# A helical minibinder on a bacterial Rrf2 regulator

The starting design is a 75-residue minibinder that lays two helices across a bacterial Rrf2 family transcriptional regulator.

Target sequence: MRISTKGRYALRVMIDLARNRKEGFVKLQELSARQQISEKYLEGILGTLVRGKLLEGARGKGGGYRLNVDPEDCSVWQILSLMETSVAPVSCLDDEVNKCSRAKTCVTLPVWKELDTMIRDYLDNVKLDQFVRNTPESEGKVPDDKNWNCGL

Starting design: GNGGKYTKADRERFRRKRRKVRAIFKRLMAKARKAGDYEKYKAIFRAYEAALRAINEEQERVRKRKRRAARRRQQ

Backbone model:
Amino acid sequence: MRISTKGRYALRVMIDLARNRKEGFVKLQELSARQQISEKYLEGILGTLVRGKLLEGARGKGGGYRLNVDPEDCSVWQILSLMETSVAPVSCLDDEVNKCSRAKTCVTLPVWKELDTMIRDYLDNVKLDQFVRNTPESEGKVPDDKNWNCGL
Amino acid sequence: GNGGKYTKADRERFRRKRRKVRAIFKRLMAKARKAGDYEKYKAIFRAYEAALRAINEEQERVRKRKRRAARRRQQ
Repeated sequence: MRISTKGRYALRVMIDLARNRKEGFVKLQELSARQQISEKYLEGILGTLVRGKLLEGARGKGGGYRLNVDPEDCSVWQILSLMETSVAPVSCLDDEVNKCSRAKTCVTLPVWKELDTMIRDYLDNVKLDQFVRNTPESEGKVPDDKNWNCGL
Repeated sequence: GNGGKYTKADRERFRRKRRKVRAIFKRLMAKARKAGDYEKYKAIFRAYEAALRAINEEQERVRKRKRRAARRRQQ
């Protein structure tokens, strides 16, 4: 299992929109500047999130992007499953229909099945609002990134 | 007071729908996991995902419908 750059950026963008939630839409340029992601790359991510019904998009003047669902109702699993081909620990557990006939005889497969259920359960239980509660919102306080972090 | 606008009450209705779906499906998934039934767990998980997506789609439809109605009243 490997979470792609696209997956990590999608999560950062969703957290940004949850932390900066407002009545109107957030423009592509604003998200691009805050997250330091090129507009072109970000457009692809946002499009997938809109098609996946996690975001709402609007065209024209005053348009942009905003959450389609409340942060407490959006899991990391939902975000990553739109961005990643598979989050399974091994390829034979991917959701593809083409399954190997060796599955019945594989002595290690029960380990990977249990890990797969643990991954799904864990990621589905991490909600966006957990990232909002750790930030002073709408009180005029802006988090200071003085502590070292790895880019999440 | 709503006059065709998408309101806080509309949003809370969908939030309640999601909570109910999560409560029901989480119990079913936990039961399948305890039974060691991986295929049943995955099937229930897929149905859970579909149910949440359907709620999100309905919410979008209602929001769009109410936006159109509000615009017509402003003409």

The binder's first helix points basic side chains at the target's acidic Asp70, Glu72, Asp73, Asp121 and Asp124. Its second helix sets aromatic rings around target Trp77, Thr117 and Arg120, then runs past target Lys53, Asn68 and Glu56.

None of these binders has been made or tested, so all structures and outcomes are predictions. Each design modifies the best one so far, called the template. Residues belong to the binder unless marked as the target's.

## The aromatic face and the acidic loop

I read tyrosine in place of Phe45, with lysine in place of Arg46, as a large predicted loss for binding. Phe45 rests against target Trp77 and Arg120, while Arg46 has no lasting partner. The added hydroxyl may fit poorly there, but this design has no reliable placement on the target to check that against.

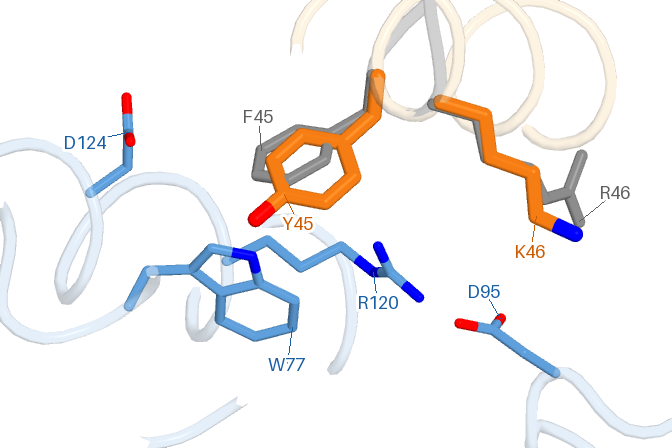
Tyrosine for Phe45 and lysine for Arg46, overlaid on the template near target Trp77 and Arg120, with old side chains gray, new ones orange and target residues blue. In every panel, a dashed line is a polar contact in that particular model; the text follows the consensus of the predictions, so the two can differ.

If valine goes in place of Arg15 and glutamine in place of Asn56, the forecast is much poorer binding. Arg15 forms salt bridges with target Asp70 and Glu72, which valine cannot do, and Asn56 touches target Val69. No clear binding position emerges, perhaps because that charge pairing is gone.

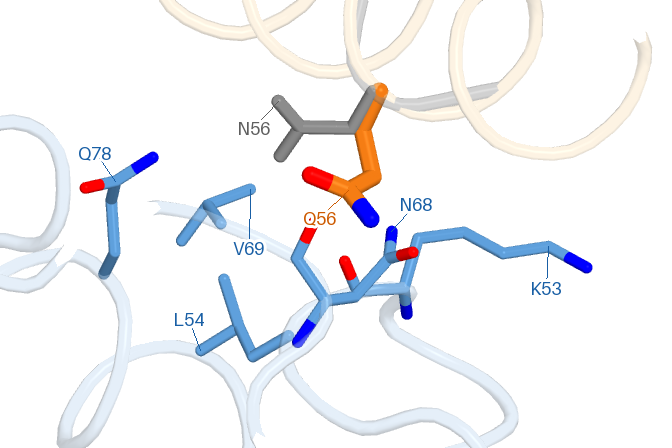
Glutamine for Asn56, overlaid near target Asn68 and Val69.

Against the target, phenylalanine in place of Tyr38 with arginine in place of Glu60 is predicted to do far worse than the template. Its placement is uncertain, but phenylalanine lacks the hydroxyl for Tyr38's hydrogen bond to target Asp116, and arginine could turn Glu60's salt bridge with target Lys53 into repulsion.

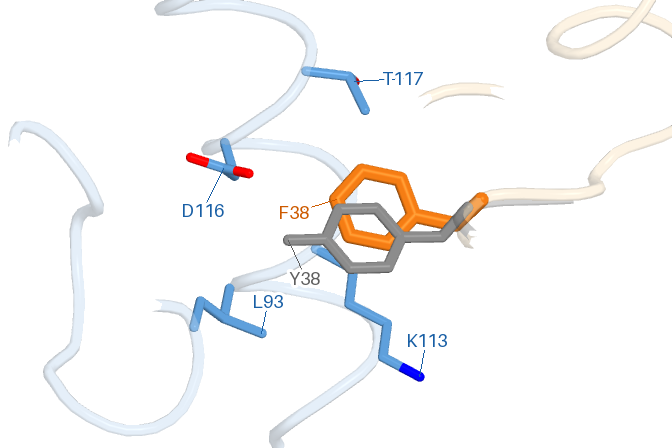
Phenylalanine for Tyr38, overlaid near target Lys113 and Asp116.

As I see it, lysine in place of Arg11 and aspartate in place of Tyr38 make a heavy loss for modelled binding. Lysine keeps the charge Arg11 offers target Asp70. Aspartate removes a ring lying against target Leu93, Lys113 and Thr117 and puts an acid near target Asp116, which may be why no dependable fit appears.

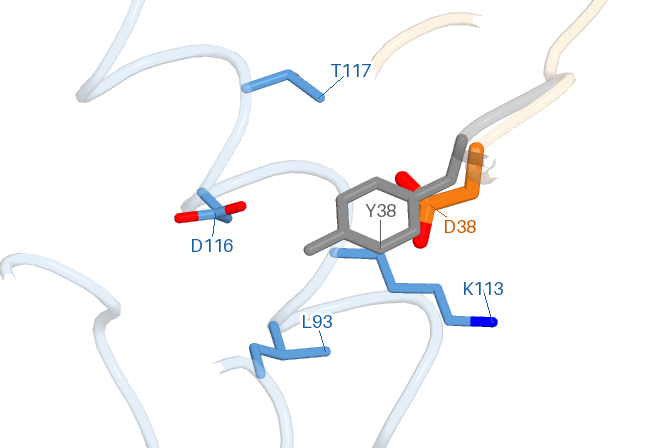
Aspartate for Tyr38, overlaid near target Leu93 and Asp116.

With tyrosine in place of Arg22 and threonine in place of Lys42, the computed verdict is severe impairment. Arg22 engages both the charge and backbone of target Asp73, while Lys42 sits near the like-charged target Arg120. Easing that repulsion sounds helpful, yet the design cannot be placed with confidence.

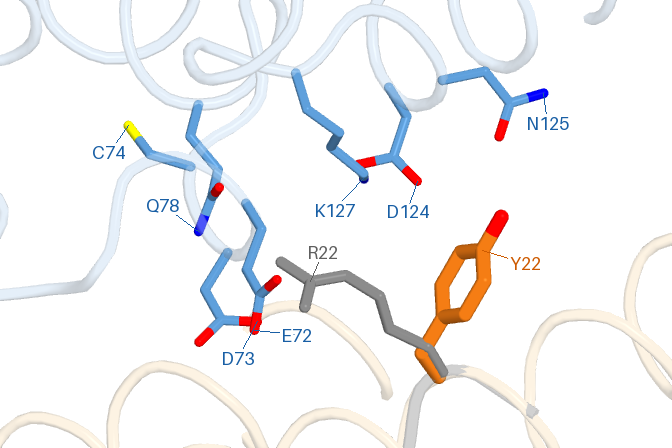
Tyrosine for Arg22, overlaid near target Asp73 and Lys127.

The design with lysine in place of Arg11 and leucine in place of Tyr48 is expected to bind far worse than the template. Its contacts are unresolved. Leucine cannot reproduce Tyr48's hydrogen bond to target Asp124, and the shorter lysine may reach target Asp70 less easily.

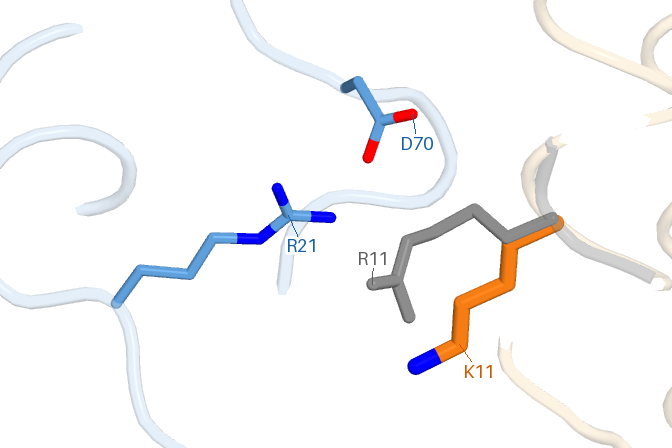
Lysine for Arg11, overlaid near target Arg21 and Asp70.

I count methionine in place of Arg15, with lysine in place of Arg22, as a major predicted loss. Methionine has no charge for target Asp70 and Glu72, and lysine offers target Asp73 fewer hydrogen bond donors than arginine. A weaker hold on this acidic loop could explain why the model settles on no firm position.

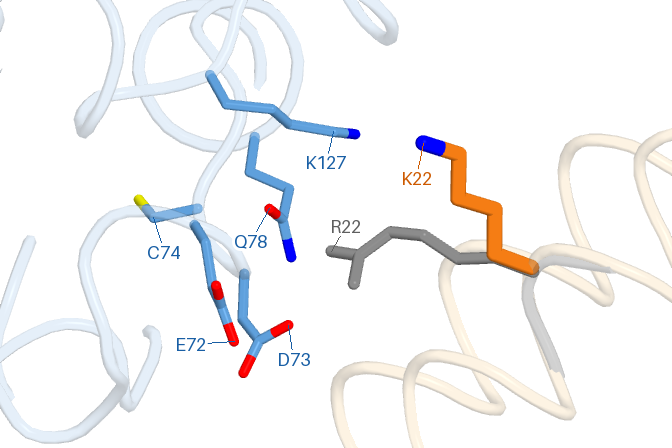
Lysine for Arg22, overlaid near target Glu72 and Asp73.

Put serine in place of Asn56 and proline in place of Glu57, and predicted binding falls sharply. The original residues lean on target Val69 and Lys53, respectively. The new contacts are unknown, but serine has less reach, and proline, lacking a backbone amide hydrogen, may disrupt the second helix.

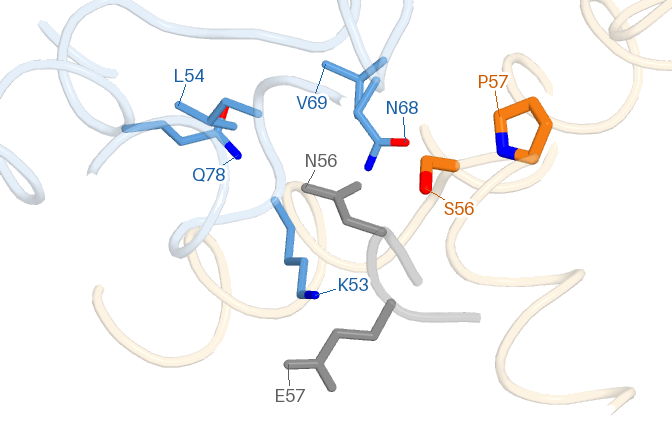
Serine for Asn56 and proline for Glu57, overlaid near target Lys53 and Val69.

Tyrosine in place of Arg22 with glutamine in place of Arg63 performs about on par with the template in prediction. Tyr22 trades target Asp73 for a hydrogen bond to target Asn125. Gln63 loses the salt bridge to target Glu56 but still bonds to the backbone of target Asn68, as Gln59 now does too.

Since Tyr22 is tolerated here, suspicion for its earlier result shifts toward the accompanying Thr42. The starting design remains the template.

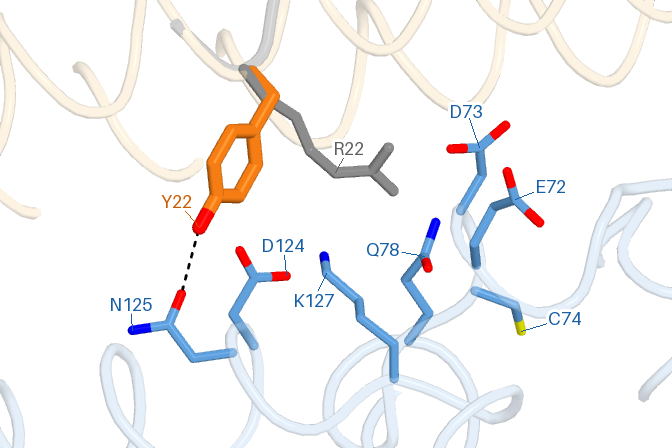
Tyrosine for Arg22 near target Asp73 and Asn125.

## Around target Arg120 and Asp124

To my eye, arginine in place of Lys42 with glutamine in place of Glu49 is a predicted gain for binding. Arg42 lies against target Arg120 despite their like charges, and reaches the backbone of target Leu93, Asp94 and Asp95. Its broad guanidinium group suits hydrogen bonding to a loop's exposed carbonyls.

Where Glu49 hydrogen bonds to target Trp77, Gln49 rests against that ring and bonds to target Asp124. Either change may contribute, and both enter the template.

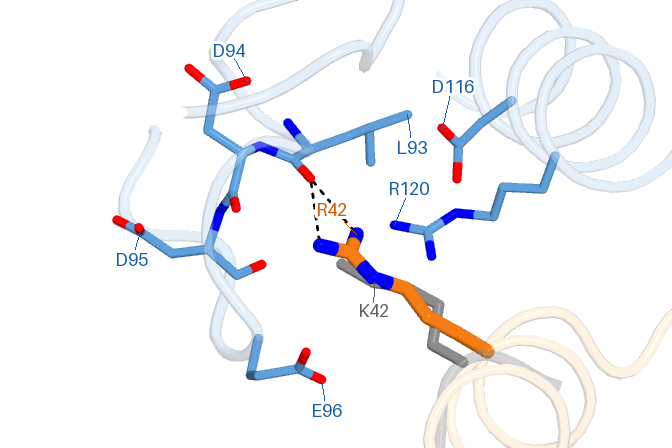
Arginine for Lys42 near target Leu93, Asp94, Asp95 and Arg120.

If alanine goes in place of Tyr41 and lysine in place of Tyr48, expected binding suffers badly. Tyr41 covers target Thr117 and Arg120 and bonds to the former's backbone, whereas alanine only grazes that threonine. Lys48 replaces tyrosine's packing and hydrogen bond at target Asp124 with salt bridges to target Asp121 and Asp124. However, the binder shifts and Lys26 loses target Asp124 and Asn125, so the new charge pairs apparently cannot compensate.

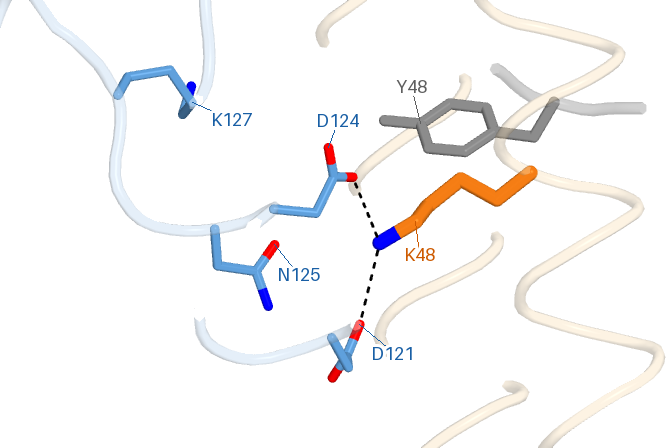
Lysine for Tyr48 near target Asp121 and Asp124.

Asparagine in place of Arg42 with leucine in place of Gln49 falls far behind the template in modelled binding. No trustworthy arrangement emerges. Asparagine is probably too short to reach the backbone of target Leu93 through Asp95, and leucine cannot keep glutamine's hydrogen bond to target Asp124.

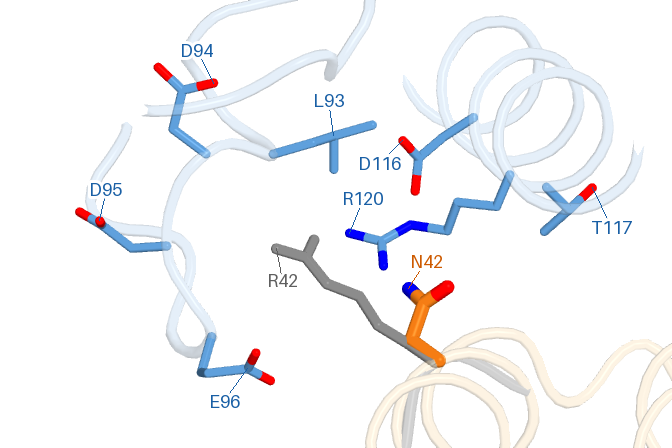
Asparagine for Arg42, overlaid near target Asp94 and Arg120.

## The second helix, from target Asn68 to Lys113

My reading of asparagine in place of Gln59, with glutamate in place of Ala69, is a gain in predicted binding. Gln59 has no steady partner in the template, while the shorter Asn59 hydrogen bonds to both backbone and side chain of target Asn68.

Elsewhere, Asn56 picks up target Lys53 and Asn68, Glu39 pairs with target Lys113, and Arg63 gives up a bond to target Asn68. Position 69 makes no lasting contact either way, so Asn59 offers the more visible explanation, though it is not tested alone. Both changes carry forward.

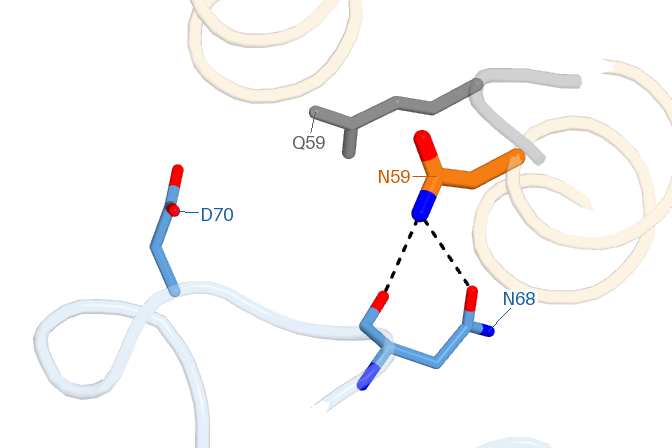
Asparagine for Gln59 near target Asn68 and Asp70.

With histidine in place of Phe45 and tyrosine in place of Glu60, the computed verdict is little change. His45 stays against target Trp77 and Arg120 and adds hydrogen bonds to target Arg120 and Asp124. Tyr60 gives up a salt bridge with target Lys53 but spreads over it and target Val50, Glu56 and Asn68. Lys26 and Tyr48 lose target Asp124, so gains and losses may cancel. The template stays.

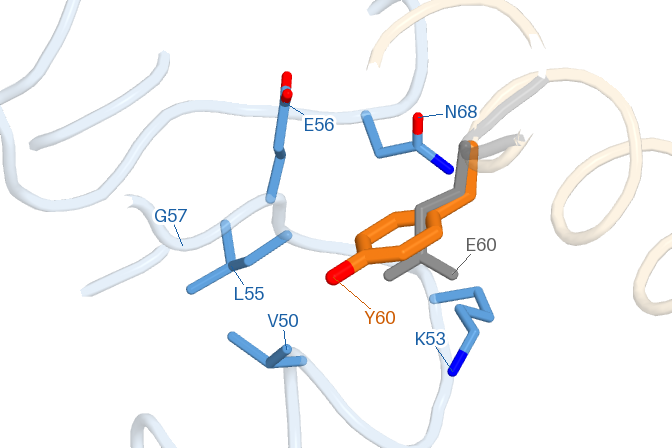
Tyrosine for Glu60 near target Val50, Lys53 and Glu56.

Against the target, tyrosine in place of Arg42 with arginine in place of Glu57 is predicted to fare far worse than the template. Arg42's loop hydrogen bonds and its salt bridge to target Asp116 give way to a ring resting on target Lys113. Arg57 loses touch with target Lys53, possibly through repulsion. The binder shifts, and Arg11 and Arg22 lose their salt bridges to the acidic loop.

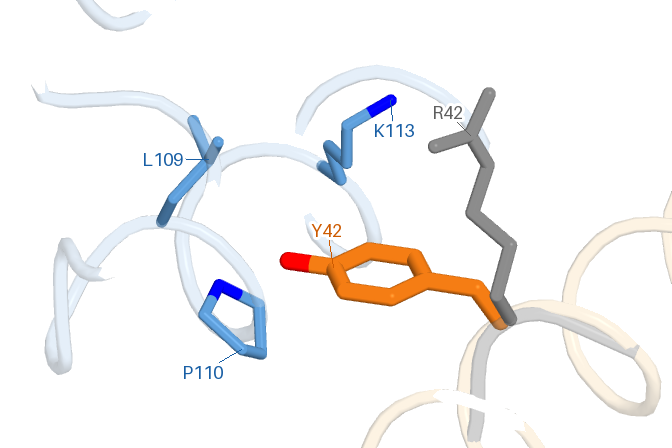
Tyrosine for Arg42 near target Pro110 and Lys113, with the old binder overlaid on the new pose.

## The first helix's arginines

I take asparagine in place of Arg18, with lysine in place of Gln49, as a predicted loss for binding. Asn18 still touches target Asp73 but has no salt bridge, and Lys49 keeps target Trp77 without the hydrogen bond to target Asp124. Arg22 also moves its salt bridge from target Asp73 to Asp124. Packing alone seems a poor substitute for the lost polar links.

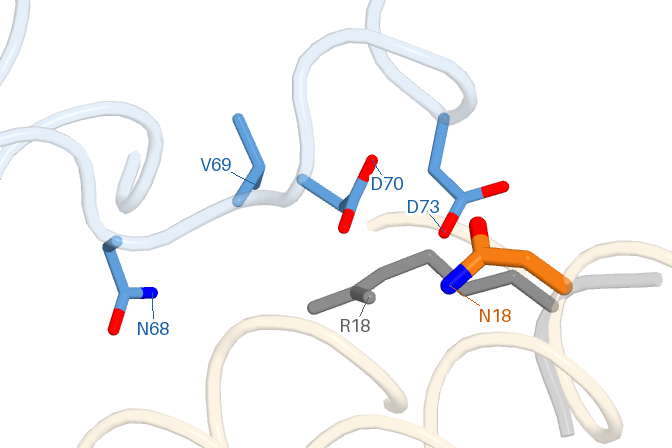
Asparagine for Arg18 near target Asp70 and Asp73.

If tryptophan goes in place of Arg22 and phenylalanine in place of Arg33, binding is expected to be greatly impaired. Arg22 pairs with target Asp73, and Arg33 with target Glu114 and Asp121. The design finds no convincing position, plausibly because neutral rings cannot supply those salt bridges.

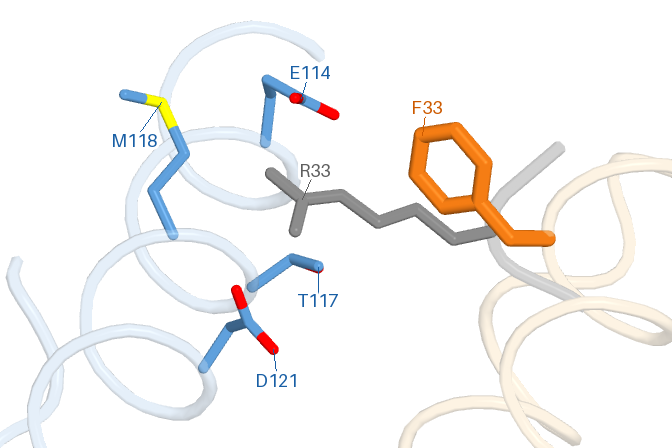
Phenylalanine for Arg33, overlaid near target Glu114, Thr117 and Asp121.

## The whole interface

The best design carries arginine in place of Lys42, glutamine in place of Glu49, asparagine in place of Gln59 and glutamate in place of Ala69. It is predicted to bind far better than the start, with a confidently modelled interface.

Final design: GNGGKYTKADRERFRRKRRKVRAIFKRLMAKARKAGDYEKYRAIFRAYQAALRAINEENERVRKRKRREARRRQQ

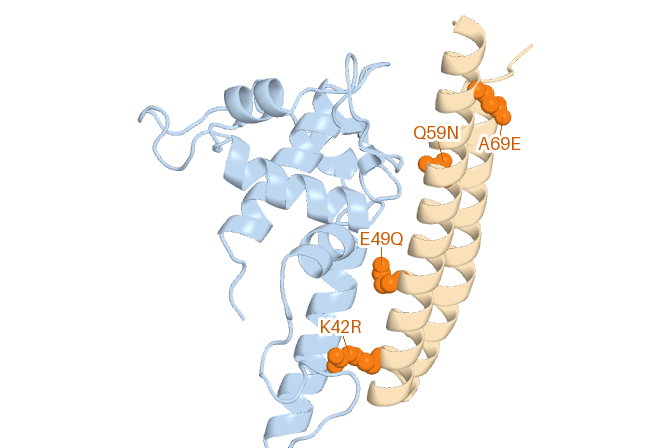
The final complex, with the target pale blue, the binder pale orange and side chains that differ from the start as orange spheres.

The predictions favor a positively charged first helix. Arg11, Arg15, Arg18 and Arg22 meet the target's acidic loop, while Lys26 and Arg33 meet the acids around target Asp121. On the second helix they favor rings at positions 38, 41, 45 and 48, with the tyrosines supplying hydrogen bonds as well as packing. They also favor a long hydrogen bond donor, arginine, at 42, and amides at 49 and 59 for target Asp124 and Asn68.

Because the changes come in pairs, these preferences are inferences. Tyr22 with Gln63 is tolerated, as is His45 with Tyr60, and both designs make replacement contacts. Otherwise, the predictions argue against stripping charge from the first helix, replacing interface tyrosines with nonaromatic residues, putting a neutral side chain at 42, or introducing proline into the second helix.